# Shaping a minibinder against a sigma factor

The surface this binder covers is a mostly hydrophobic stretch of neighbouring helices, edged by charged residues and a loop. It belongs to a Sigma-70 family RNA polymerase sigma factor from Micromonospora. The binder is a helical protein of 63 residues. Every structure and binding outcome here is computed, and none is measured.

Target sequence: MIRNSSAVARAATHSPEPTPAELEATFAAFCDENFLRVERHLRARCADRNLVDEAVQETFITARAKWAQIRGFDQPLAWVLKTARYKLQGQQSRRNRTNTTMTDLDTVPPEFITQPTDPREADELLVAWLQQLPPRQAEVFVLFLDGWRDLDIAKMLGLAHTTVRAYKQQARQHLQRLAEQAGFNKPTTGRSS

Starting binder: MSPAELARRTEELIRRLAAEVIRSGDSEAGRRARRRLREVLVFIEKVLGSEQSELSREAERVL

A model of the two together, with the target as the first chain:
């Protein structure tokens, strides 16, 4: 006896191969959703915006080229984040080999004037807090803030599950200490005078 | 940027966002400010847990 109303899902067309337009549209949607997450992940561990920007750019160029394959993964973003870390490590290695001598003092300082920002100011402050942490702790914590589970973080970063838990706690404790020292303490009661 | 400056700028942002929520109500600007304020307060909650600052608690009442 077979009574099946779920044939709708199977009777829906099997369009086995995406069209070029479909690939482009789905990749654009992926970038719109995830570009800032990828950028934030790298910025949490690297303060050099030029290195981060280059690694992010290279990552999305690579992801575009491989999108037909990557879109079929269980977690395309996890692949992209792993690739971004690899690209950043390559950029840092090249800089370390060439960056042993300060250049001309006539160099104009980087623009320190932040853009007037509405939504981006919150993100910049979050990144600045995360950059107070050791890089591996910052990587774990930013993924925690983005909602990744400890087991997924462990797989993505090549860490033991127990190490992920420890890094989360260490990062939280470190940020708590900084917030307390800065007067960001919850109990602001007048304790004296 | 020092931790003290980060804290000051974070508190200033919370105040500006909360004021915008109050000023703008249910307008588009108010909804945007509410989303941003919620995001900042989630970060603070994950860092401080139940030990939030008085400013954070006041800002939550605005939401």
């Amino acid at each position: 006896m077979i009574r099946n109303s779920s044939a709708v899902a199977r009777a829906a067309t099997h369009s086995p191969e995406p069209t070029p337009a479909e690939l482009e549209a789905t990749f654009a949607a992926f970038c719109d959703e995830n570009f800032l997450r990828v950028e934030r992940h790298l910025r949490a561990r690297c303060a050099d915006r030029n290195l981060v920007d280059e690694a992010v750019q290279e990552t999305f160029i690579t992801a575009r080229a491989k999108w037909a394959q990557i879109r079929g993964f269980d977690q395309p973003l996890a692949w992209v984040l792993k690739t971004a870390r690899y690209k950043l490590q390559g950029q840092q290695s090249r800089r370390n080999r060439t960056n042993t001598t300060m250049t001309d003092l006539d160099t104009v300082p980087p623009e320190f004037i932040t853009q007037p920002t509405d939504p981006r100011e919150a993100d910049e402050l979050l990144v600045a807090w995360l950059q107070q942490l050791p890089p591996r702790q910052a990587e774990v914590f930013v993924l925690f803030l983005d909602g990744w589970r400890d087991l997924d973080i462990a797989k993505m970063l090549g860490l033991a599950h127990t190490t992920v838990r420890a890094y989360k706690q260490q990062a939280r404790q470190h940020l708590q200490r900084l917030a307390e020292q800065a007067g960001f303490n919850k109990p602001t009661t007048g304790r004296s005078s | 940027m020092s931790p003290a400056e980060l804290a000051r700028r974070t508190e200033e942002l919370i105040r500006r966002l909360a004021a915008e929520v109050i000023r703008s109500g249910d307008s588009e600007a108010g909804r945007r400010a509410r989303r941003r304020l919620r995001e900042v307060l989630v970060f603070i909650e994950k860092v401080l847990g139940s030990e939030q600052s008085e400013l954070s608690r006041e800002a939550e009442r605005v939401l």

Each variant applies its swaps, always in the binder, to the best design so far and is compared with that design.

## The binder's loop and two main helices

If S50G, E51F and S53K were made, would you expect a stronger or weaker binder?

Prediction: Much weaker. All three sit in the loop after helix 2. F51 packs against target E180, removing a clash of like charges, but K53 loses serine's light touch on target residues 184 to 186. Position 50 makes no steady contact either way. These contacts hardly explain so large a loss.

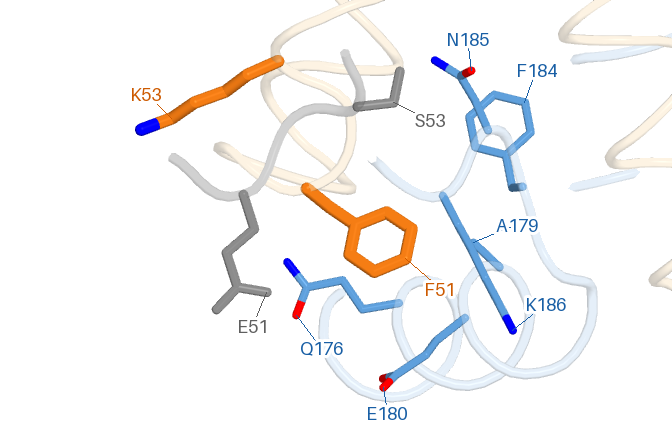
E51F and S53K near target E180, F184 and N185, with old side chains gray, new ones orange and target residues blue. Here and below, any dashes link polar atoms that lie close in one sampled model; the text counts only contacts that most of the models share.

What is the predicted effect of L6Y and R9M on binding?

Prediction: Strongly negative. In helix 1, L6 lies against target L125, A128 and W129, and R9 against L125. The variant has no reliable modelled placement. Tyrosine may be too bulky here, though the methionine could also contribute.

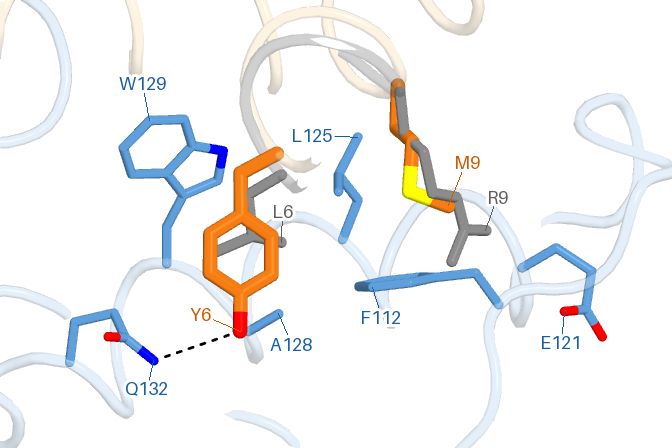
L6Y and R9M near target L125, A128 and W129.

How might R36Y and S50E affect recognition of the target?

Prediction: Recognition improves. R36, in helix 2, rested on target P119. Tyrosine keeps that contact, hydrogen-bonds to the P119 backbone and reaches target A122. E50 has no steady partner, so the tyrosine is the likelier cause. Both swaps are carried forward.

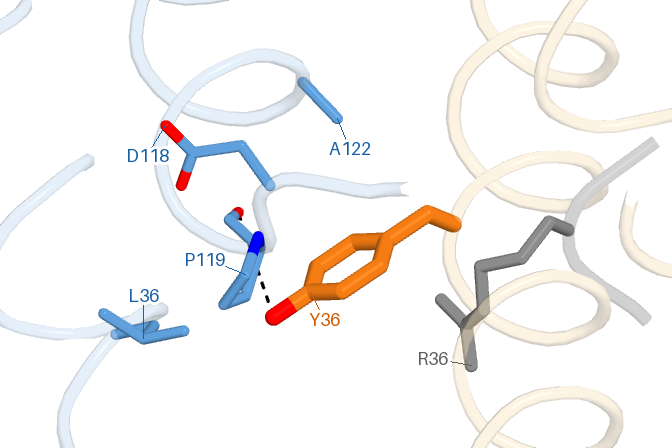
R36Y beside target D118, P119 and A122.

Is the L6F, R16E variant expected to enhance binding?

Prediction: No, it reduces binding sharply. F6 trades target L125 for Q132, while binder A7 loses target W129, suggesting that the ring unsettles helix 1. Further along that helix, E16 turns a salt bridge with target E121 into a pairing of like charges. Either could be costly.

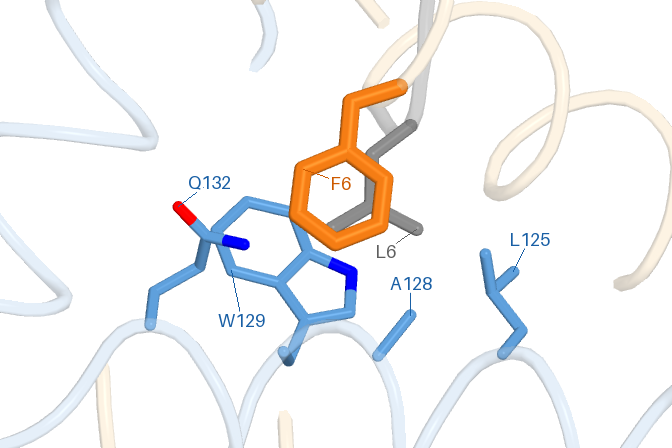
L6F among target L125, A128, W129 and Q132.

## The hydrophobic patch and its rim

Would you expect F43Y with K46R to make a stronger or weaker binder?

Prediction: Much weaker. In helix 2, F43 nestles among target L126, W129, L145 and L175, while K46 lies along target F144 and L145. The variant cannot be placed with confidence. Burying a hydroxyl in such greasy surroundings is a plausible penalty, but the arginine's part is unknown.

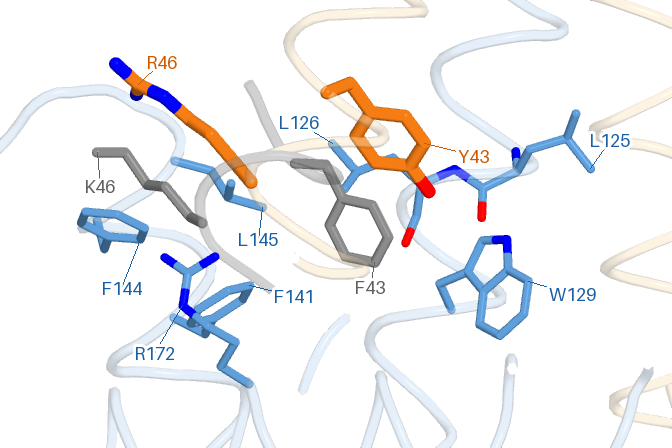
F43Y and K46R near target L126, W129, F144 and L145.

What effect should L6I and L48I have on binding?

Prediction: Strongly negative. I6 gives up target L125 for Q132, as F6 did. At the end of helix 2, L48 packed on target F184 and N185, whereas I48 only grazes that region. Isoleucine is as hydrophobic as leucine but branches nearer the backbone, so shape probably matters.

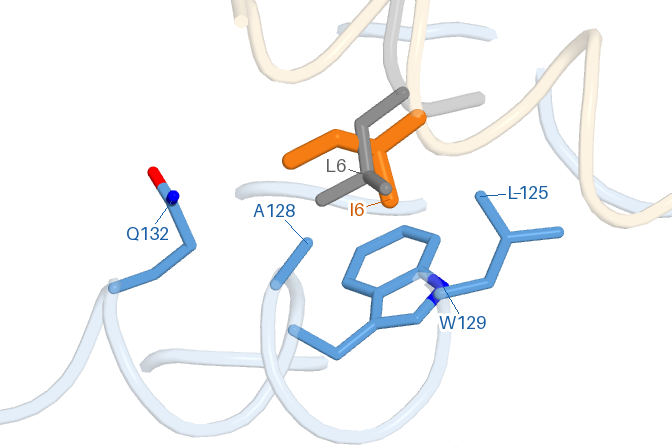
L6I among target L125, A128, W129 and Q132.

What might E11Q and R16H do to recognition?

Prediction: Recognition suffers. In helix 1, Q11 still touches target F184 but lacks glutamate's hydrogen bond to the target N185 backbone. H16 rests on target T117 and forms no salt bridge with E121. Either lost polar link might contribute.

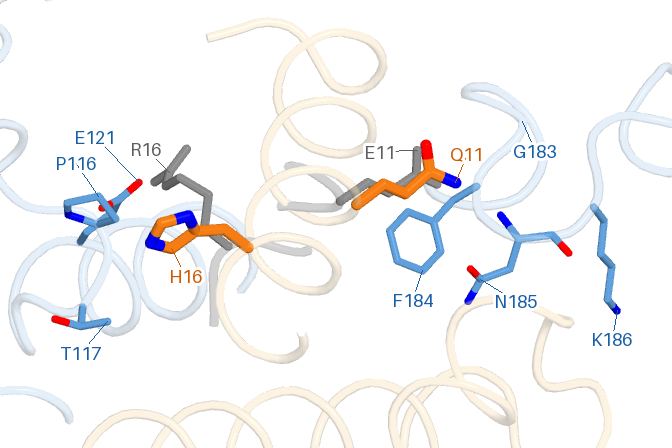
E11Q and R16H with target T117, E121, F184 and N185.

Should the R9K, K46E, Q52H variant enhance binding?

Prediction: No, it reduces binding greatly. K9 still packs on target L125, and H52, in the loop, skims target N185 as glutamine did. E46 gains a salt bridge with target R172 but loses L145, and binder L6 slips off target L125. The new charge pair seems not to repay the lost packing.

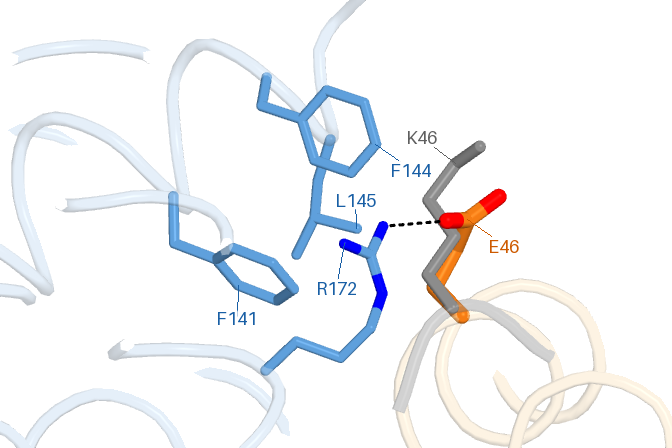
K46E beside target F144, L145 and R172.

## Around target F184 and E121

With A7Y, L17A and E54K, would you expect a stronger or weaker binder?

Prediction: Much weaker. Y7, in helix 1, meets target W129 and F184 just as alanine did, but binder T10 loses F184, and binder L48 and S53 lose target N185. The large ring may push the target's loop away. A17 (helix 1) and K54 (helix 3) make little or no contact, like the residues they replace.

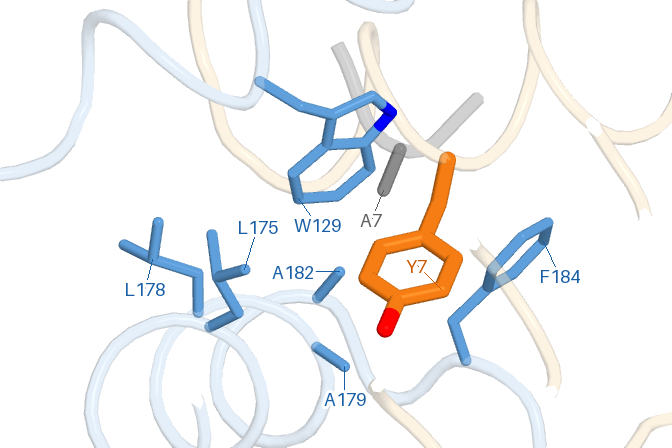
A7Y near target W129, A182 and F184.

What is the expected effect of Y36Q and L48F?

Prediction: Positive. F48 keeps leucine's contacts with target F184 and N185 and adds Q176 and A179, so a broad ring seems to fill this corner well. Q36 still packs on target P119 and A122, now hydrogen-bonding to the backbones of D118 and A122. Credit cannot be divided, and both swaps are carried forward.

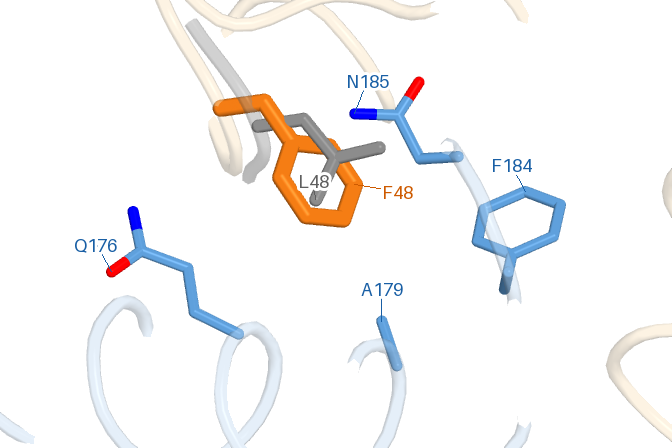
L48F among target Q176, A179, F184 and N185.

How would you expect E11L, R16K and L17Q to change recognition?

Prediction: Recognition looks essentially the same. L11 packs on target F184 as glutamate did, K16 preserves the salt bridge with target E121, and position 17 still lacks a steady partner. With each role preserved, little change is understandable. The swaps are not kept.

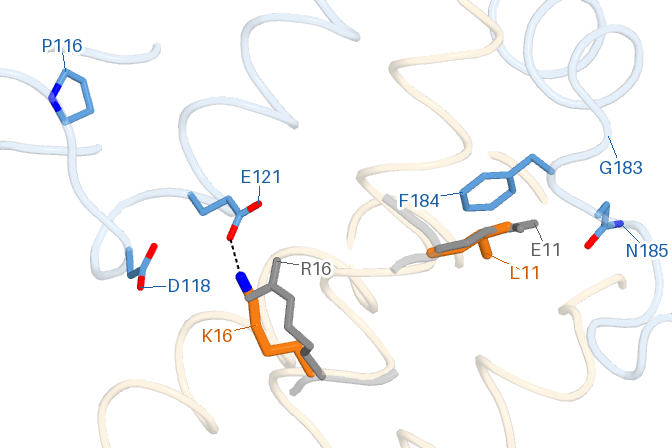
R16K and E11L with target E121, F184 and N185.

Is the A7K, R16K, K46F variant predicted to enhance binding?

Prediction: No, it reduces binding severely. K7 leaves target W129 and lies against A182, G183 and F184. F46 reaches target F141 but loses L145, as E46 did. K16 keeps its salt bridge and was tolerated in the previous variant, so suspicion falls on positions 7 and 46.

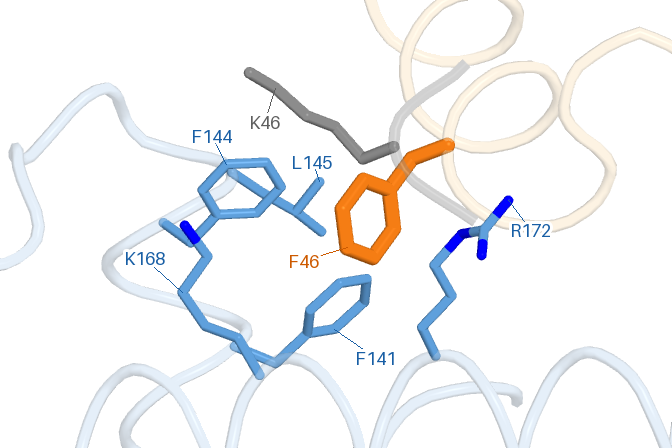
K46F among target F141, F144, L145 and R172.

If E11D and L13W were made, should the binder be stronger or weaker?

Prediction: Weaker. D11 still touches target F184. In helix 1, W13 retains leucine's partners, target E121, A122 and L125, and spreads to T117 and D118. Meanwhile, binder V40 loses its packing on target A122, and binder Q36 its hydrogen bond there. The tryptophan may crowd helix 2.

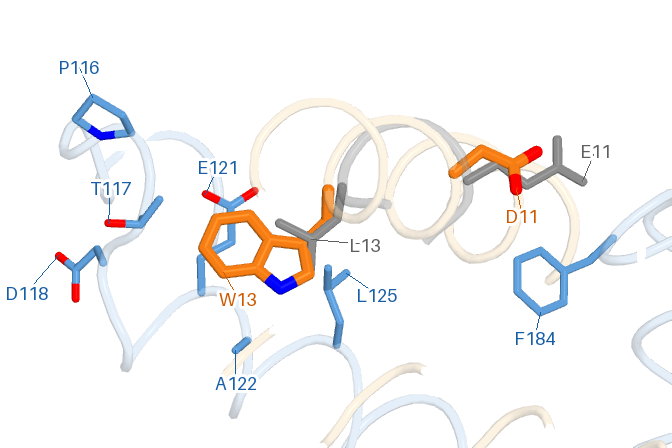
L13W and E11D with target D118, E121, A122, L125 and F184.

What is the modelled effect of E11R and R16E on binding?

Prediction: Neutral, and neither swap is kept. R11 packs on target F184 and hydrogen-bonds to its backbone, while E16 faces the like charge of target E121. Either the changes offset each other or that salt bridge matters little. The latter would point to L6F in the earlier L6F, R16E variant.

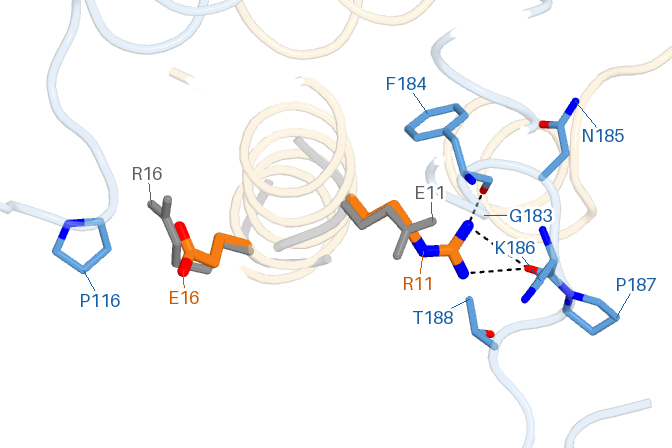
E11R and R16E, with target F184, N185 and K186 among the residues drawn.

## The two ends of helix 2

What would F48N and S53Q be expected to do to recognition?

Prediction: Recognition suffers. N48 only brushes target R172 and Q176, abandoning the ring's packing on A179, F184 and N185. Q53 packs on target F184, N185 and P187 and bonds to the N185 backbone, but binder E51 loses its own bond to N185. The small, polar asparagine probably leaves the corner underfilled.

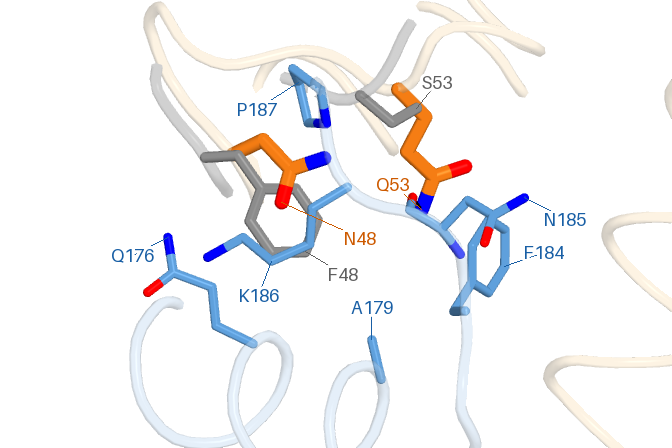
S53Q and F48N near target Q176, A179, F184 and N185.

Would the Q36A, I44V variant be expected to enhance binding?

Prediction: No, binding is about unaltered, and the swaps are set aside. A36 gives up glutamine's hydrogen bonds and hardly reaches target P119 and A122. V44, in helix 2, packs on target F184 as isoleucine did. The bonds from position 36 therefore seem dispensable.

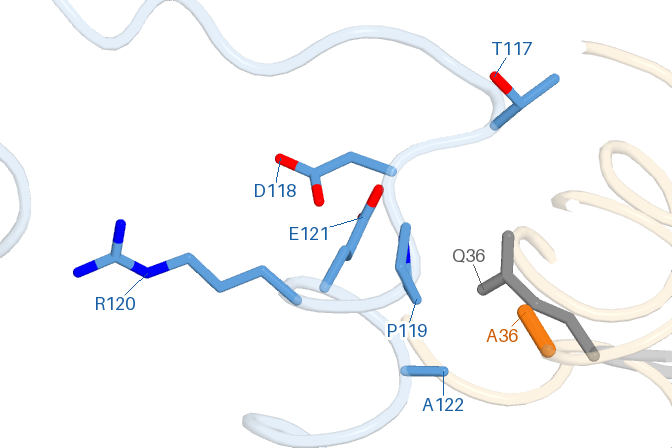
Q36A beside target D118, P119 and A122.

Would you expect a stronger or weaker binder from Q36A, E39L and E51R?

Prediction: Stronger. E39, in helix 2, scarcely met target A122 and L126, whereas leucine packs on both and on D123. This plausibly extends the hydrophobic contact and removes an acid from beside target D123. A36 settles against target D118 and P119, and R51 keeps the backbone hydrogen bond to target N185. Since Q36A brought no gain alongside I44V, E39L is the leading explanation, though it is not tested alone. All three are carried forward.

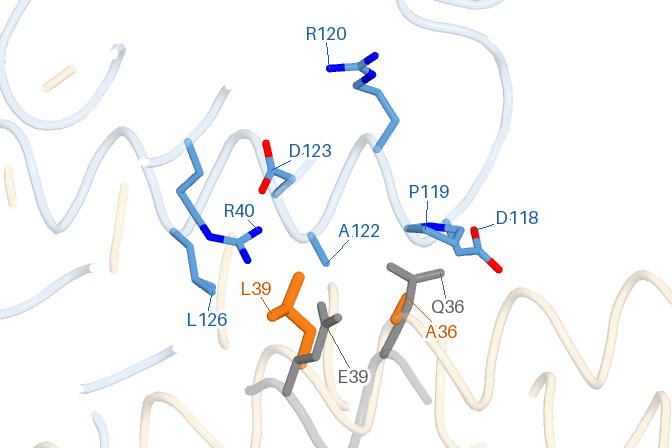
Q36A and E39L near target P119, A122, D123 and L126.

What effect are K46I and F48Q predicted to have on binding?

Prediction: Strongly negative. The binder shifts on the target. I46 leaves target F144 and L145 for R172, L175 and Q176, and Q48 makes only glancing contact with target Q115 and N185. Changing both residues appears to unseat this end of helix 2.

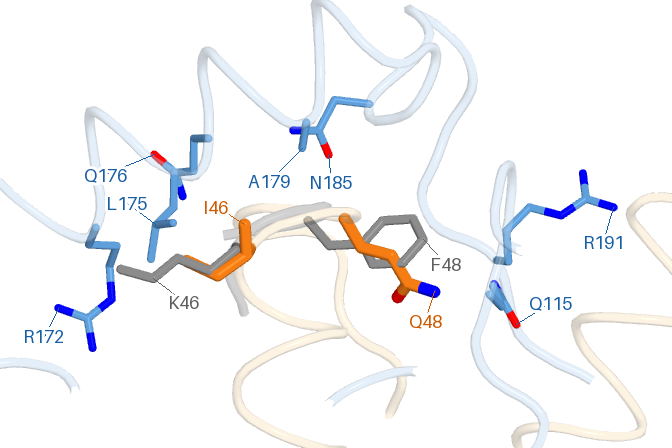
K46I and F48Q near target R172, Q176 and N185, with the old binder laid onto the new pose.

## What this target wants from a binder

The best design overall carries R36A, E39L, L48F, S50E and E51R relative to the start. It is predicted to bind far better, with a confidently modelled interface.

Final binder: MSPAELARRTEELIRRLAAEVIRSGDSEAGRRARRALRLVLVFIEKVFGERQSELSREAERVL

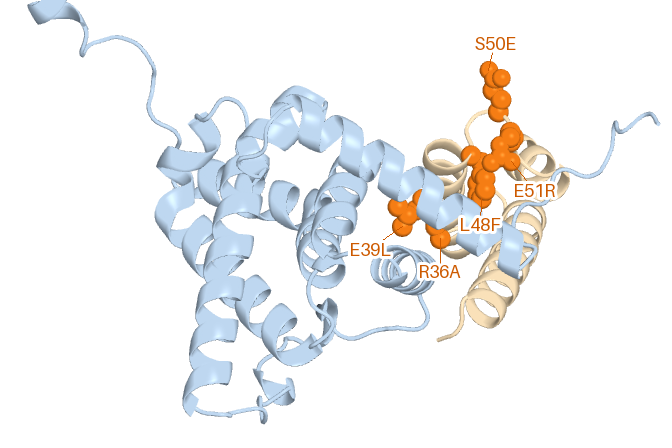
The final complex, with the target pale blue, the binder pale orange and side chains that differ from the start as orange spheres.

The predictions favor well-fitted hydrophobic packing, although swaps were always tested in groups, so each preference is an inference. On binder helix 1, they favor leucine at 6 against target L125 and W129, a small alanine at 7 beside W129 and F184, and leucine at 13 over A122. Binder T10, never varied, hydrogen-bonds to target W129.

On helix 2, they favor leucine at 39 against target A122 and L126, phenylalanine at 43 in the hydrophobic centre, and phenylalanine at 48 between target A179 and F184. Lysine suits 46, probably because its long carbon chain lies across target F144 and L145. Binder positions 51, 53 and 56 hold target N185 through hydrogen bonds.

Positions 11, 16 and 36 accept more variety, though not every combination. The predictions argue against extra bulk at 6, 7 and 13, against replacing K46, and against a hydroxyl at 43 or a polar side chain at 48. A new salt bridge or a wider reach is not favored when it costs existing packing.